The target is a bacterial stress-induced morphogen.

Target sequence: MSIQQRMRSLLEAEFSPVALDLINESHMHSVPDGSESHFKLVLVSDLFTGLPKVKRHQLVYKVLAELLAGPVHALAMHLYTKEEWGDASTPDSPQCMGGSKSS

Starting minibinder: NLLRIALSKFERVLEAMERNDREAFIKASIEFLYFVLDIDDIIERAGGEASERARRITARLYDVAHYLRAYYEENKFDELREEYEDIKRLVQ

Structure prediction before any mutation:
Amino acid sequence: MSIQQRMRSLLEAEFSPVALDLINESHMHSVPDGSESHFKLVLVSDLFTGLPKVKRHQLVYKVLAELLAGPVHALAMHLYTKEEWGDASTPDSPQCMGGSKSS
Amino acid sequence: NLLRIALSKFERVLEAMERNDREAFIKASIEFLYFVLDIDDIIERAGGEASERARRITARLYDVAHYLRAYYEENKFDELREEYEDIKRLVQ
């Protein structure tokens, strides 16, 4: 199982996310080809409701602790509730980013 | 003032990395990251009242704060210091 697959499985199990986008960005950095060390995460879960970003980060770090202590060197995180993600787009087109998009 | 405090915390990260003190680096990195996340929450709550300059500086701090371990593990001190100097110029 790849590091990306392991991260996705852990996040899905813990957060029951409405949306999860996990991208390996290692190729955008000076690292060997095929590396799985730099990731960008967009995670949408109502478990973040009422939590400041510090607390949201702490929850994710706890779930991913072993990966972050080892192979994953960078994890850019964008952590939203369902309301923050799609409240503006809910009436017409509940898109992934929650903000307005031309479509 | 918040952005200057963030720069001070960033300086502690650089100092720890320069002397190759991994424990101090981890501690300083967490303190810096958490402070930047608090600023980002403040900017988000301020909405249109937050200046575009403050939003842009905070976004850069947010990004670098998530990459601190990568800078350390990949021995990229000069690159991290350059990022600090660039942000410092924007805060001034």

Every structure and effect described here is computed, not measured, with effects obtained by comparing predicted interfaces.

Problem: Binder K76, in a loop, only grazes target S30. What does K76->E do to the starting design?

Solution: The change is predicted to destabilize the complex, so the start remains the running best. E76 grazes S30 just as lysine did. The reversed charge may matter, but the contacts do not explain the loss.

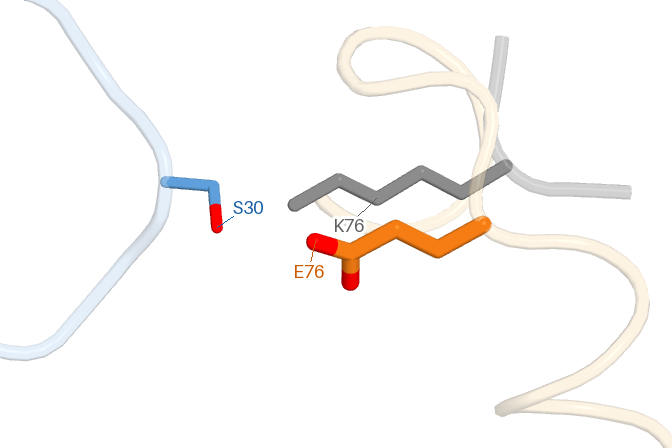
K76->E near target S30, with the old side chain gray, the new one orange and target residues blue. The close-ups each come from a single predicted structure, whose polar contacts are dashed; only those that persist from model to model count as bonds in the text.

Problem: Binder D41, on helix 2, lies against target K53 and hydrogen bonds to its backbone. On helix 3, E73 rests on target H73, and E74 hydrogen bonds to target H38. How does D41->A/E73->L/E74->M fare?

Solution: This mutant is predicted to destabilize the complex greatly. A41 and L73 keep their neighbors, but both hydrogen bonds disappear, and M74 only brushes target S30. Contacts with target Y61 and Q58 also lapse. Losing the polar anchors probably hurts, though no single change can be blamed.

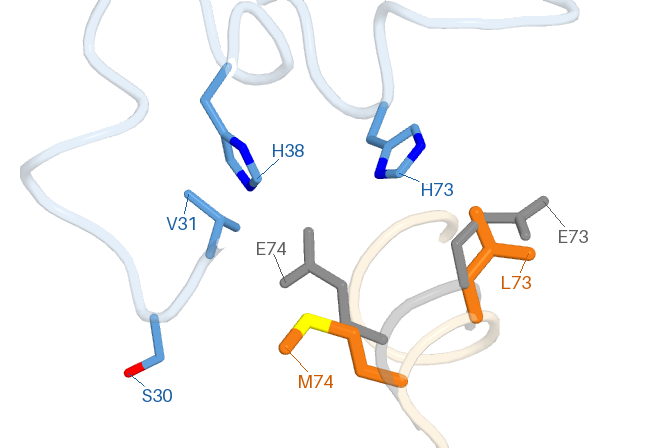
E74->M and E73->L with target S30, V31, H38 and H73.

Problem: Binder A70, on helix 3, nestles against target H38 and H73, forming a backbone-to-backbone hydrogen bond with the latter. What follows from A70->I?

Solution: Severe destabilization is predicted, and the binder can no longer be placed reliably. Where two backbones approach this closely, there is probably no room for a branched side chain.

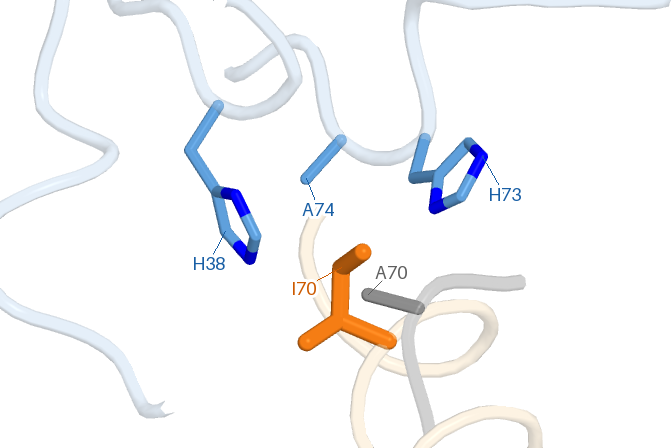
A70->I beside target H38, H73 and A74.

Problem: Binder D40, on helix 2, leans on target K53 and forms a salt bridge with it. What is the effect of D40->H?

Solution: The change is predicted to destabilize the complex strongly. H40 still touches K53, but the salt bridge is gone. A mostly neutral histidine apparently cannot replace a negative charge beside this lysine.

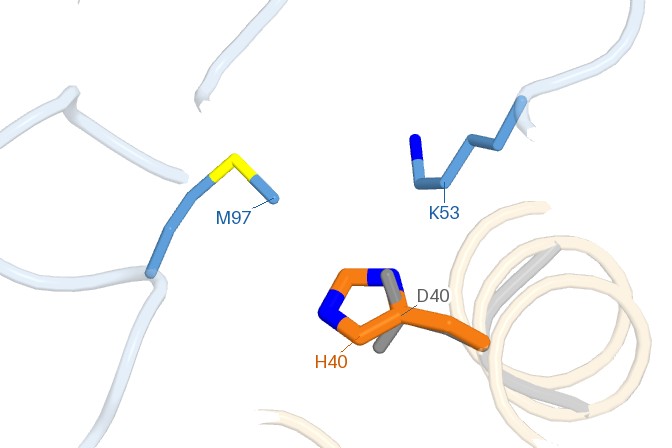
D40->H with target K53 and M97, the old binder overlaid on the new pose.

Problem: Binder E44, a turn further along helix 2, also forms a salt bridge with target K53. How does E44->D compare?

Solution: It is predicted to stabilize the complex and becomes the running best, so later mutants carry D44. The salt bridge persists. A shorter, less flexible acid may hold the lysine more economically, although the contacts show no difference.

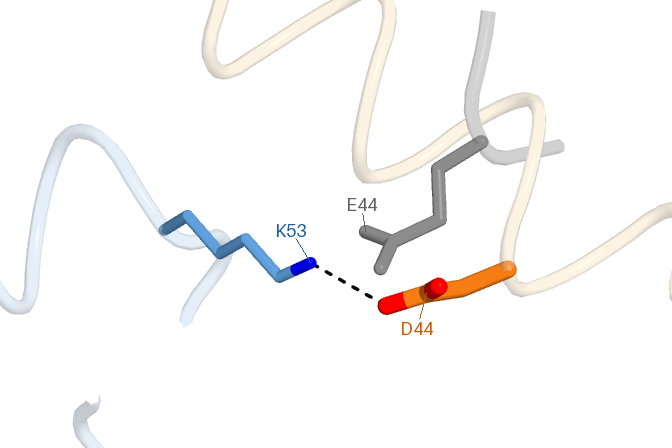
E44->D beside target K53.

Problem: In the running best, binder Y62 on helix 3 hydrogen bonds to the backbone of target M77 and touches target M97. What happens with Y62->L?

Solution: The prediction is a less stable complex. L62 makes no lasting contact, and the binder moves, bringing its H66 against M77. Leucine lacks both the reach and the hydroxyl of tyrosine, which likely accounts for the loss.

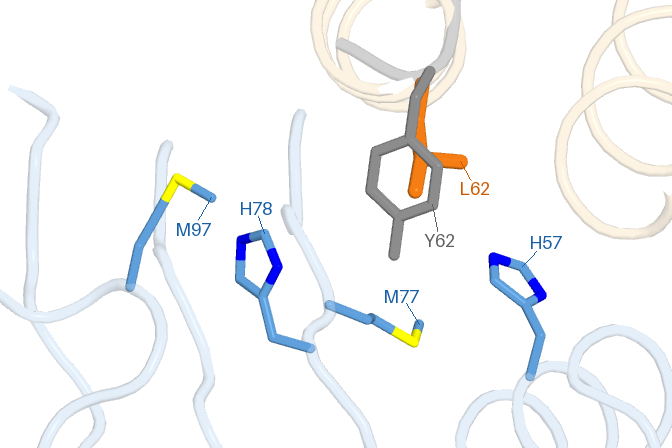
Y62->L with target H57, M77, H78 and M97.

Problem: Binder Y62 bonds to the backbone of target M77, its neighbor D63 has no regular partner, and E73 rests on target H73. What does Y62->F/D63->N/E73->Q do?

Solution: Together these changes are predicted to destabilize the complex. F62 meets target H78 but cannot bond to M77, N63 stays unengaged, and Q73 adds a hydrogen bond to H73. The binder repositions, and its H66 parts from target H57. The result fits a role for the tyrosine hydroxyl without isolating it.

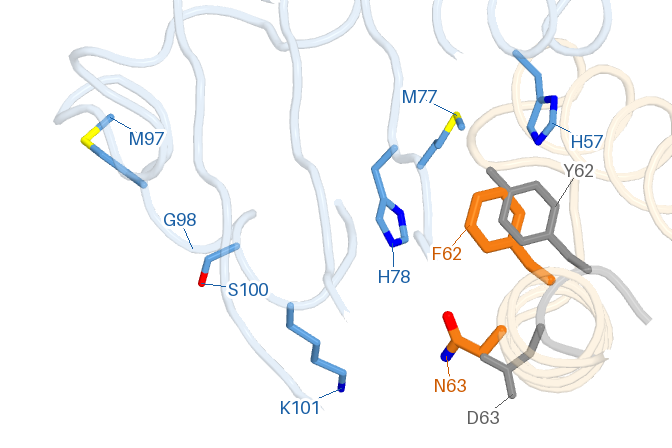
Y62->F and D63->N with target H57, M77, H78 and M97.

Problem: Binder E74 hydrogen bonds to target H38. What comes of E74->V alone?

Solution: A large drop in stability is predicted. V74 falls out of contact, the binder moves, and the backbone bond between its A70 and target H73 breaks. Glutamate seems to help seat this end of helix 3, which a short nonpolar side chain cannot do.

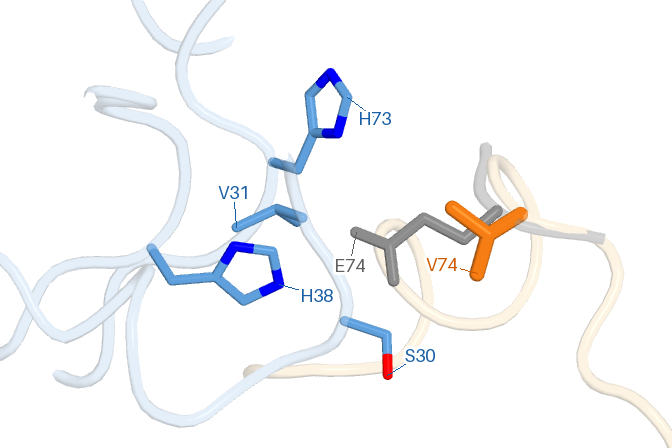
E74->V with target S30, V31, H38 and H73.

Problem: Binder L37, on helix 2, fits against K53, V54 and H57 of a target helix. How does L37->I fare?

Solution: The change is predicted to destabilize the complex. I37 touches the same residues, and binder Y62 gains a hydrogen bond to H57, but binder D40 no longer lies snugly against K53. Branching nearer the backbone may disturb the fit around that lysine.

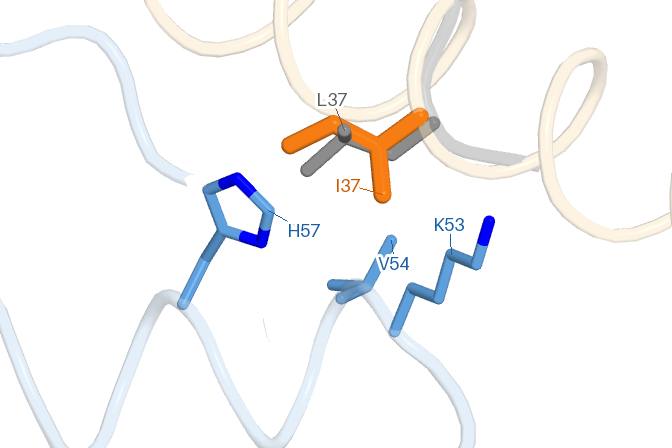
L37->I against target K53, V54 and H57.

Problem: Binder Y62 reaches target M77 and M97, while D63 is unpaired. H66, also on helix 3, hydrogen bonds to target H57 and contacts target H57, L75 and A76. What is the effect of Y62->L/D63->Y/H66->A?

Solution: Predicted stability is essentially unchanged, and the running best stays. L62 loses its partners and A66 keeps only A76, but Y63 touches A76 and hydrogen bonds to target E25. In the adjusted pose, binder Y34 and Y67 bond to target Q58 and H29 respectively, while binder A70 loses its backbone bond. Since Y62->L alone was unfavorable, the other changes seem to compensate.

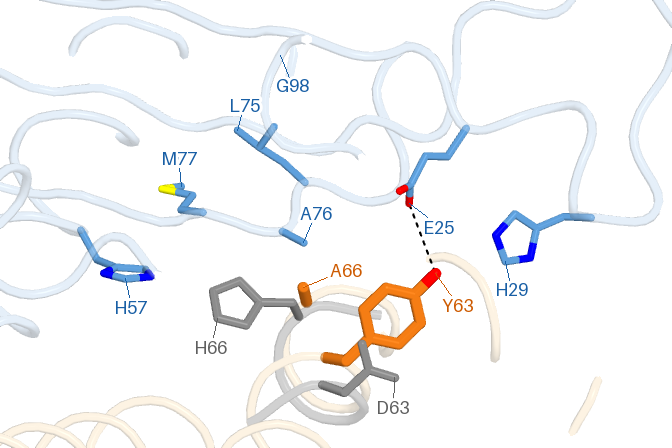
H66->A and D63->Y with target E25, H57, L75 and A76.

Problem: Binder R69, on helix 3, hydrogen bonds to the backbone of target L68, G70 and V72. It also touches target H73, as does binder E73, while E74 bonds to target H38. What follows from R69->A/E73->D/E74->D?

Solution: This mutant is predicted to be far less stable as a complex. Binder A69 reaches nothing, the aspartates only skim the target, and binder A70 separates from H73 as the binder moves. The shorter side chains probably cannot span the gap, even where charge is preserved, but their separate costs are unknown.

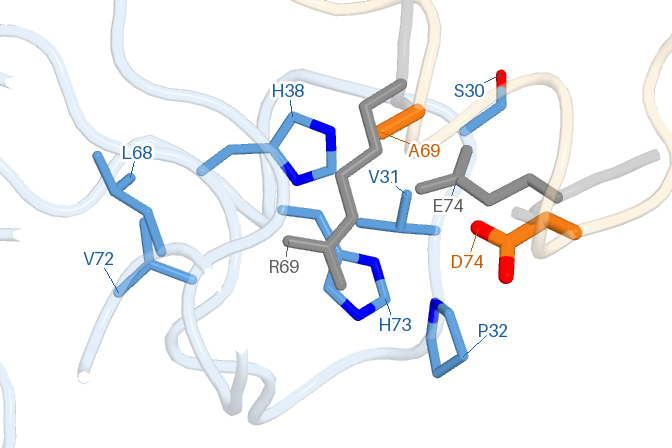
R69->A and E74->D with target H38, L68, V72 and H73.

Problem: On helix 2, binder L33 contacts target Y61, and Y34 covers target V54 and Q58. Binder E73 rests on target H73. How does L33->V/Y34->W/E73->K compare?

Solution: The changes are predicted to destabilize the complex sharply. V33 loses Y61, which W34 now reaches. K73 bonds to the backbone of target G70, while binder R69 gives up that bond and binder A70 leaves target H38. The new contacts may simply displace better ones; no change is tested alone.

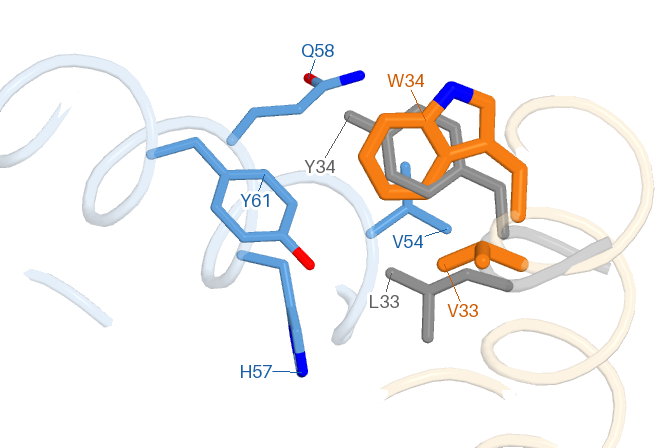
Y34->W and L33->V with target V54, H57, Q58 and Y61.

Problem: Binder L37 sits against target K53, V54 and H57, A59 on helix 3 has no regular partner, and K76 grazes target S30. What does L37->W/A59->L/K76->Y do?

Solution: Heavy destabilization is predicted, with no trustworthy placement of the binder. Crowding by tryptophan is a plausible cause, given that position 37 disfavors even isoleucine, but the other changes could contribute.

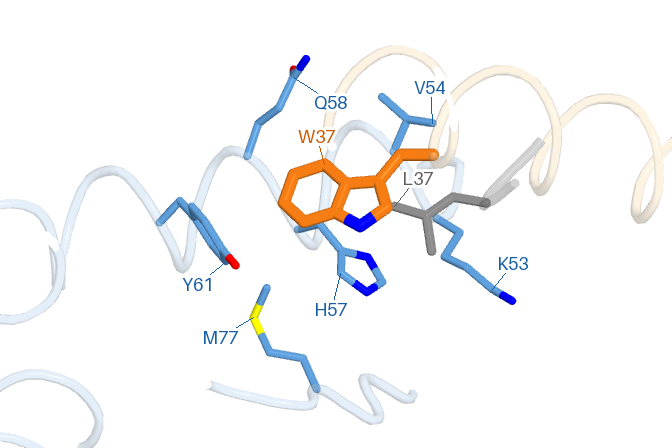
L37->W with target K53, V54, H57 and neighboring residues.

Problem: Binder D40 forms a salt bridge with target K53, A59 is unengaged, and E74 bonds to target H38. What happens with D40->A/A59->G/E74->K?

Solution: The predicted complex is much less stable. A40 touches K53 without a salt bridge, G59 brushes the target's tail, and K74 only skims target V31. Binder A70 and E73 slide off target H73. Removing either acid was costly earlier, so both losses probably matter.

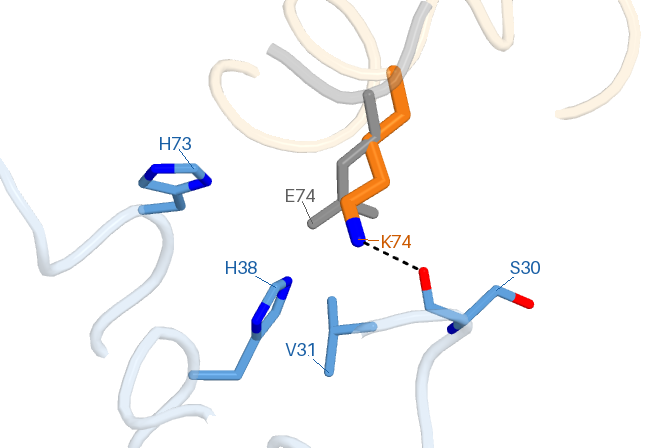
E74->K with target S30, V31, H38 and H73.

Problem: Binder D41 bonds to the backbone of target K53, D63 is unpaired, and E73 lies on target H73. What comes of D41->S/D63->E/E73->A?

Solution: This combination is predicted to destabilize the complex profoundly, leaving the binding mode uncertain. Serine may be too short to replace D41, whose charge also suits the start of a target helix, but there are no dependable contacts to confirm this.

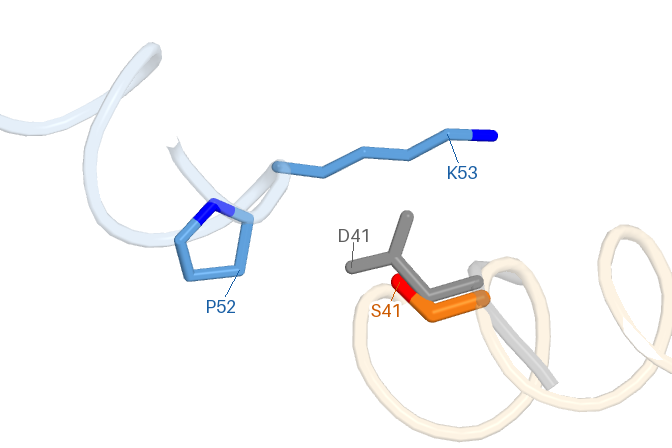
D41->S beside target P52 and K53.

Problem: Binder G48 lies in a loop with no regular target partner. H66 bonds to target H57 and touches target L75 and A76, while Y67 spreads over target H29, H38, A74 and A76. How does G48->P/H66->A/Y67->H fare?

Solution: The mutant is predicted to stabilize the complex and becomes the running best. P48 remains unengaged, A66 touches only A76, and H67 only A74. The binder resettles, with its Y62 now bonding to H57 and lying against H57 and A76. Smaller side chains may make room for the tyrosine, and proline may stiffen the loop, but credit cannot be divided.

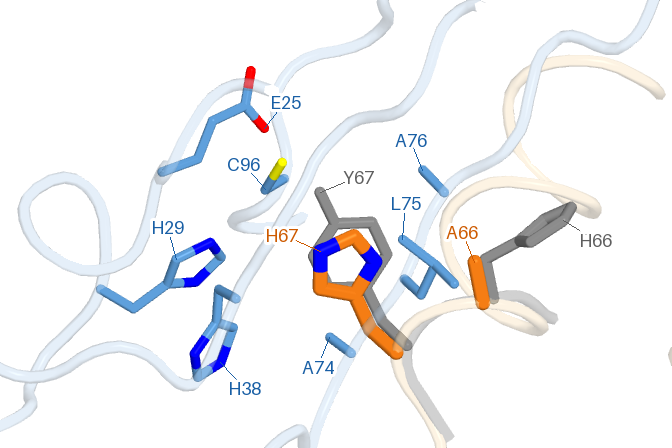
Y67->H and H66->A with target H29, H38, A74, L75 and A76.

The best design overall carries E44->D/G48->P/H66->A/Y67->H. It is predicted to form a more stable complex than the start, with a confidently modelled interface.

Final sequence: NLLRIALSKFERVLEAMERNDREAFIKASIEFLYFVLDIDDIIDRAGPEASERARRITARLYDVAAHLRAYYEENKFDELREEYEDIKRLVQ

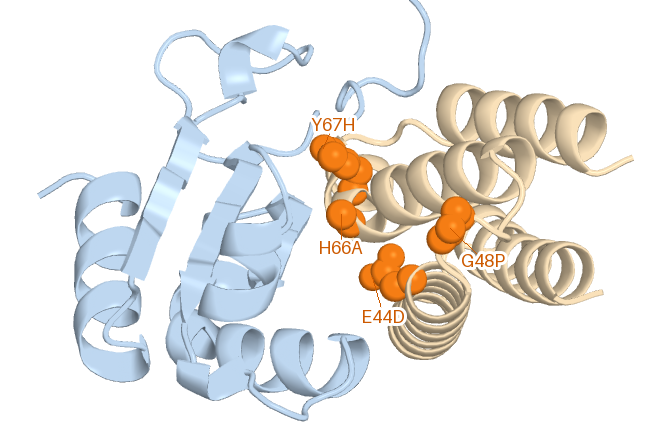
The final complex, with the target pale blue, the binder pale orange and the changed side chains as orange spheres.

On binder helix 2, the predictions favor acids around target K53: D40 and D44 for salt bridges, and D41 for its backbone. Beside them, leucine suits position 37, while L33 and Y34 cover target Y61, V54 and Q58, though those two were only changed together.

On helix 3, they favor tyrosine at 62 to bond with target H57 and the M77 backbone, arginine at 69 to reach the backbone around target G70, and a small alanine at 70 against target H73. Smaller residues at 66 and 67 are accommodated, at least alongside P48. Every mutant replacing binder E74 fares far worse, so glutamate is the safer choice, although its bond to target H38 is not a persistent feature of the final model.

The predictions argue against removing the acids near K53, putting bulky or beta-branched residues at binder positions 37 and 70, reversing the charge at 76, and trading long polar side chains at 69 and 74 for short ones.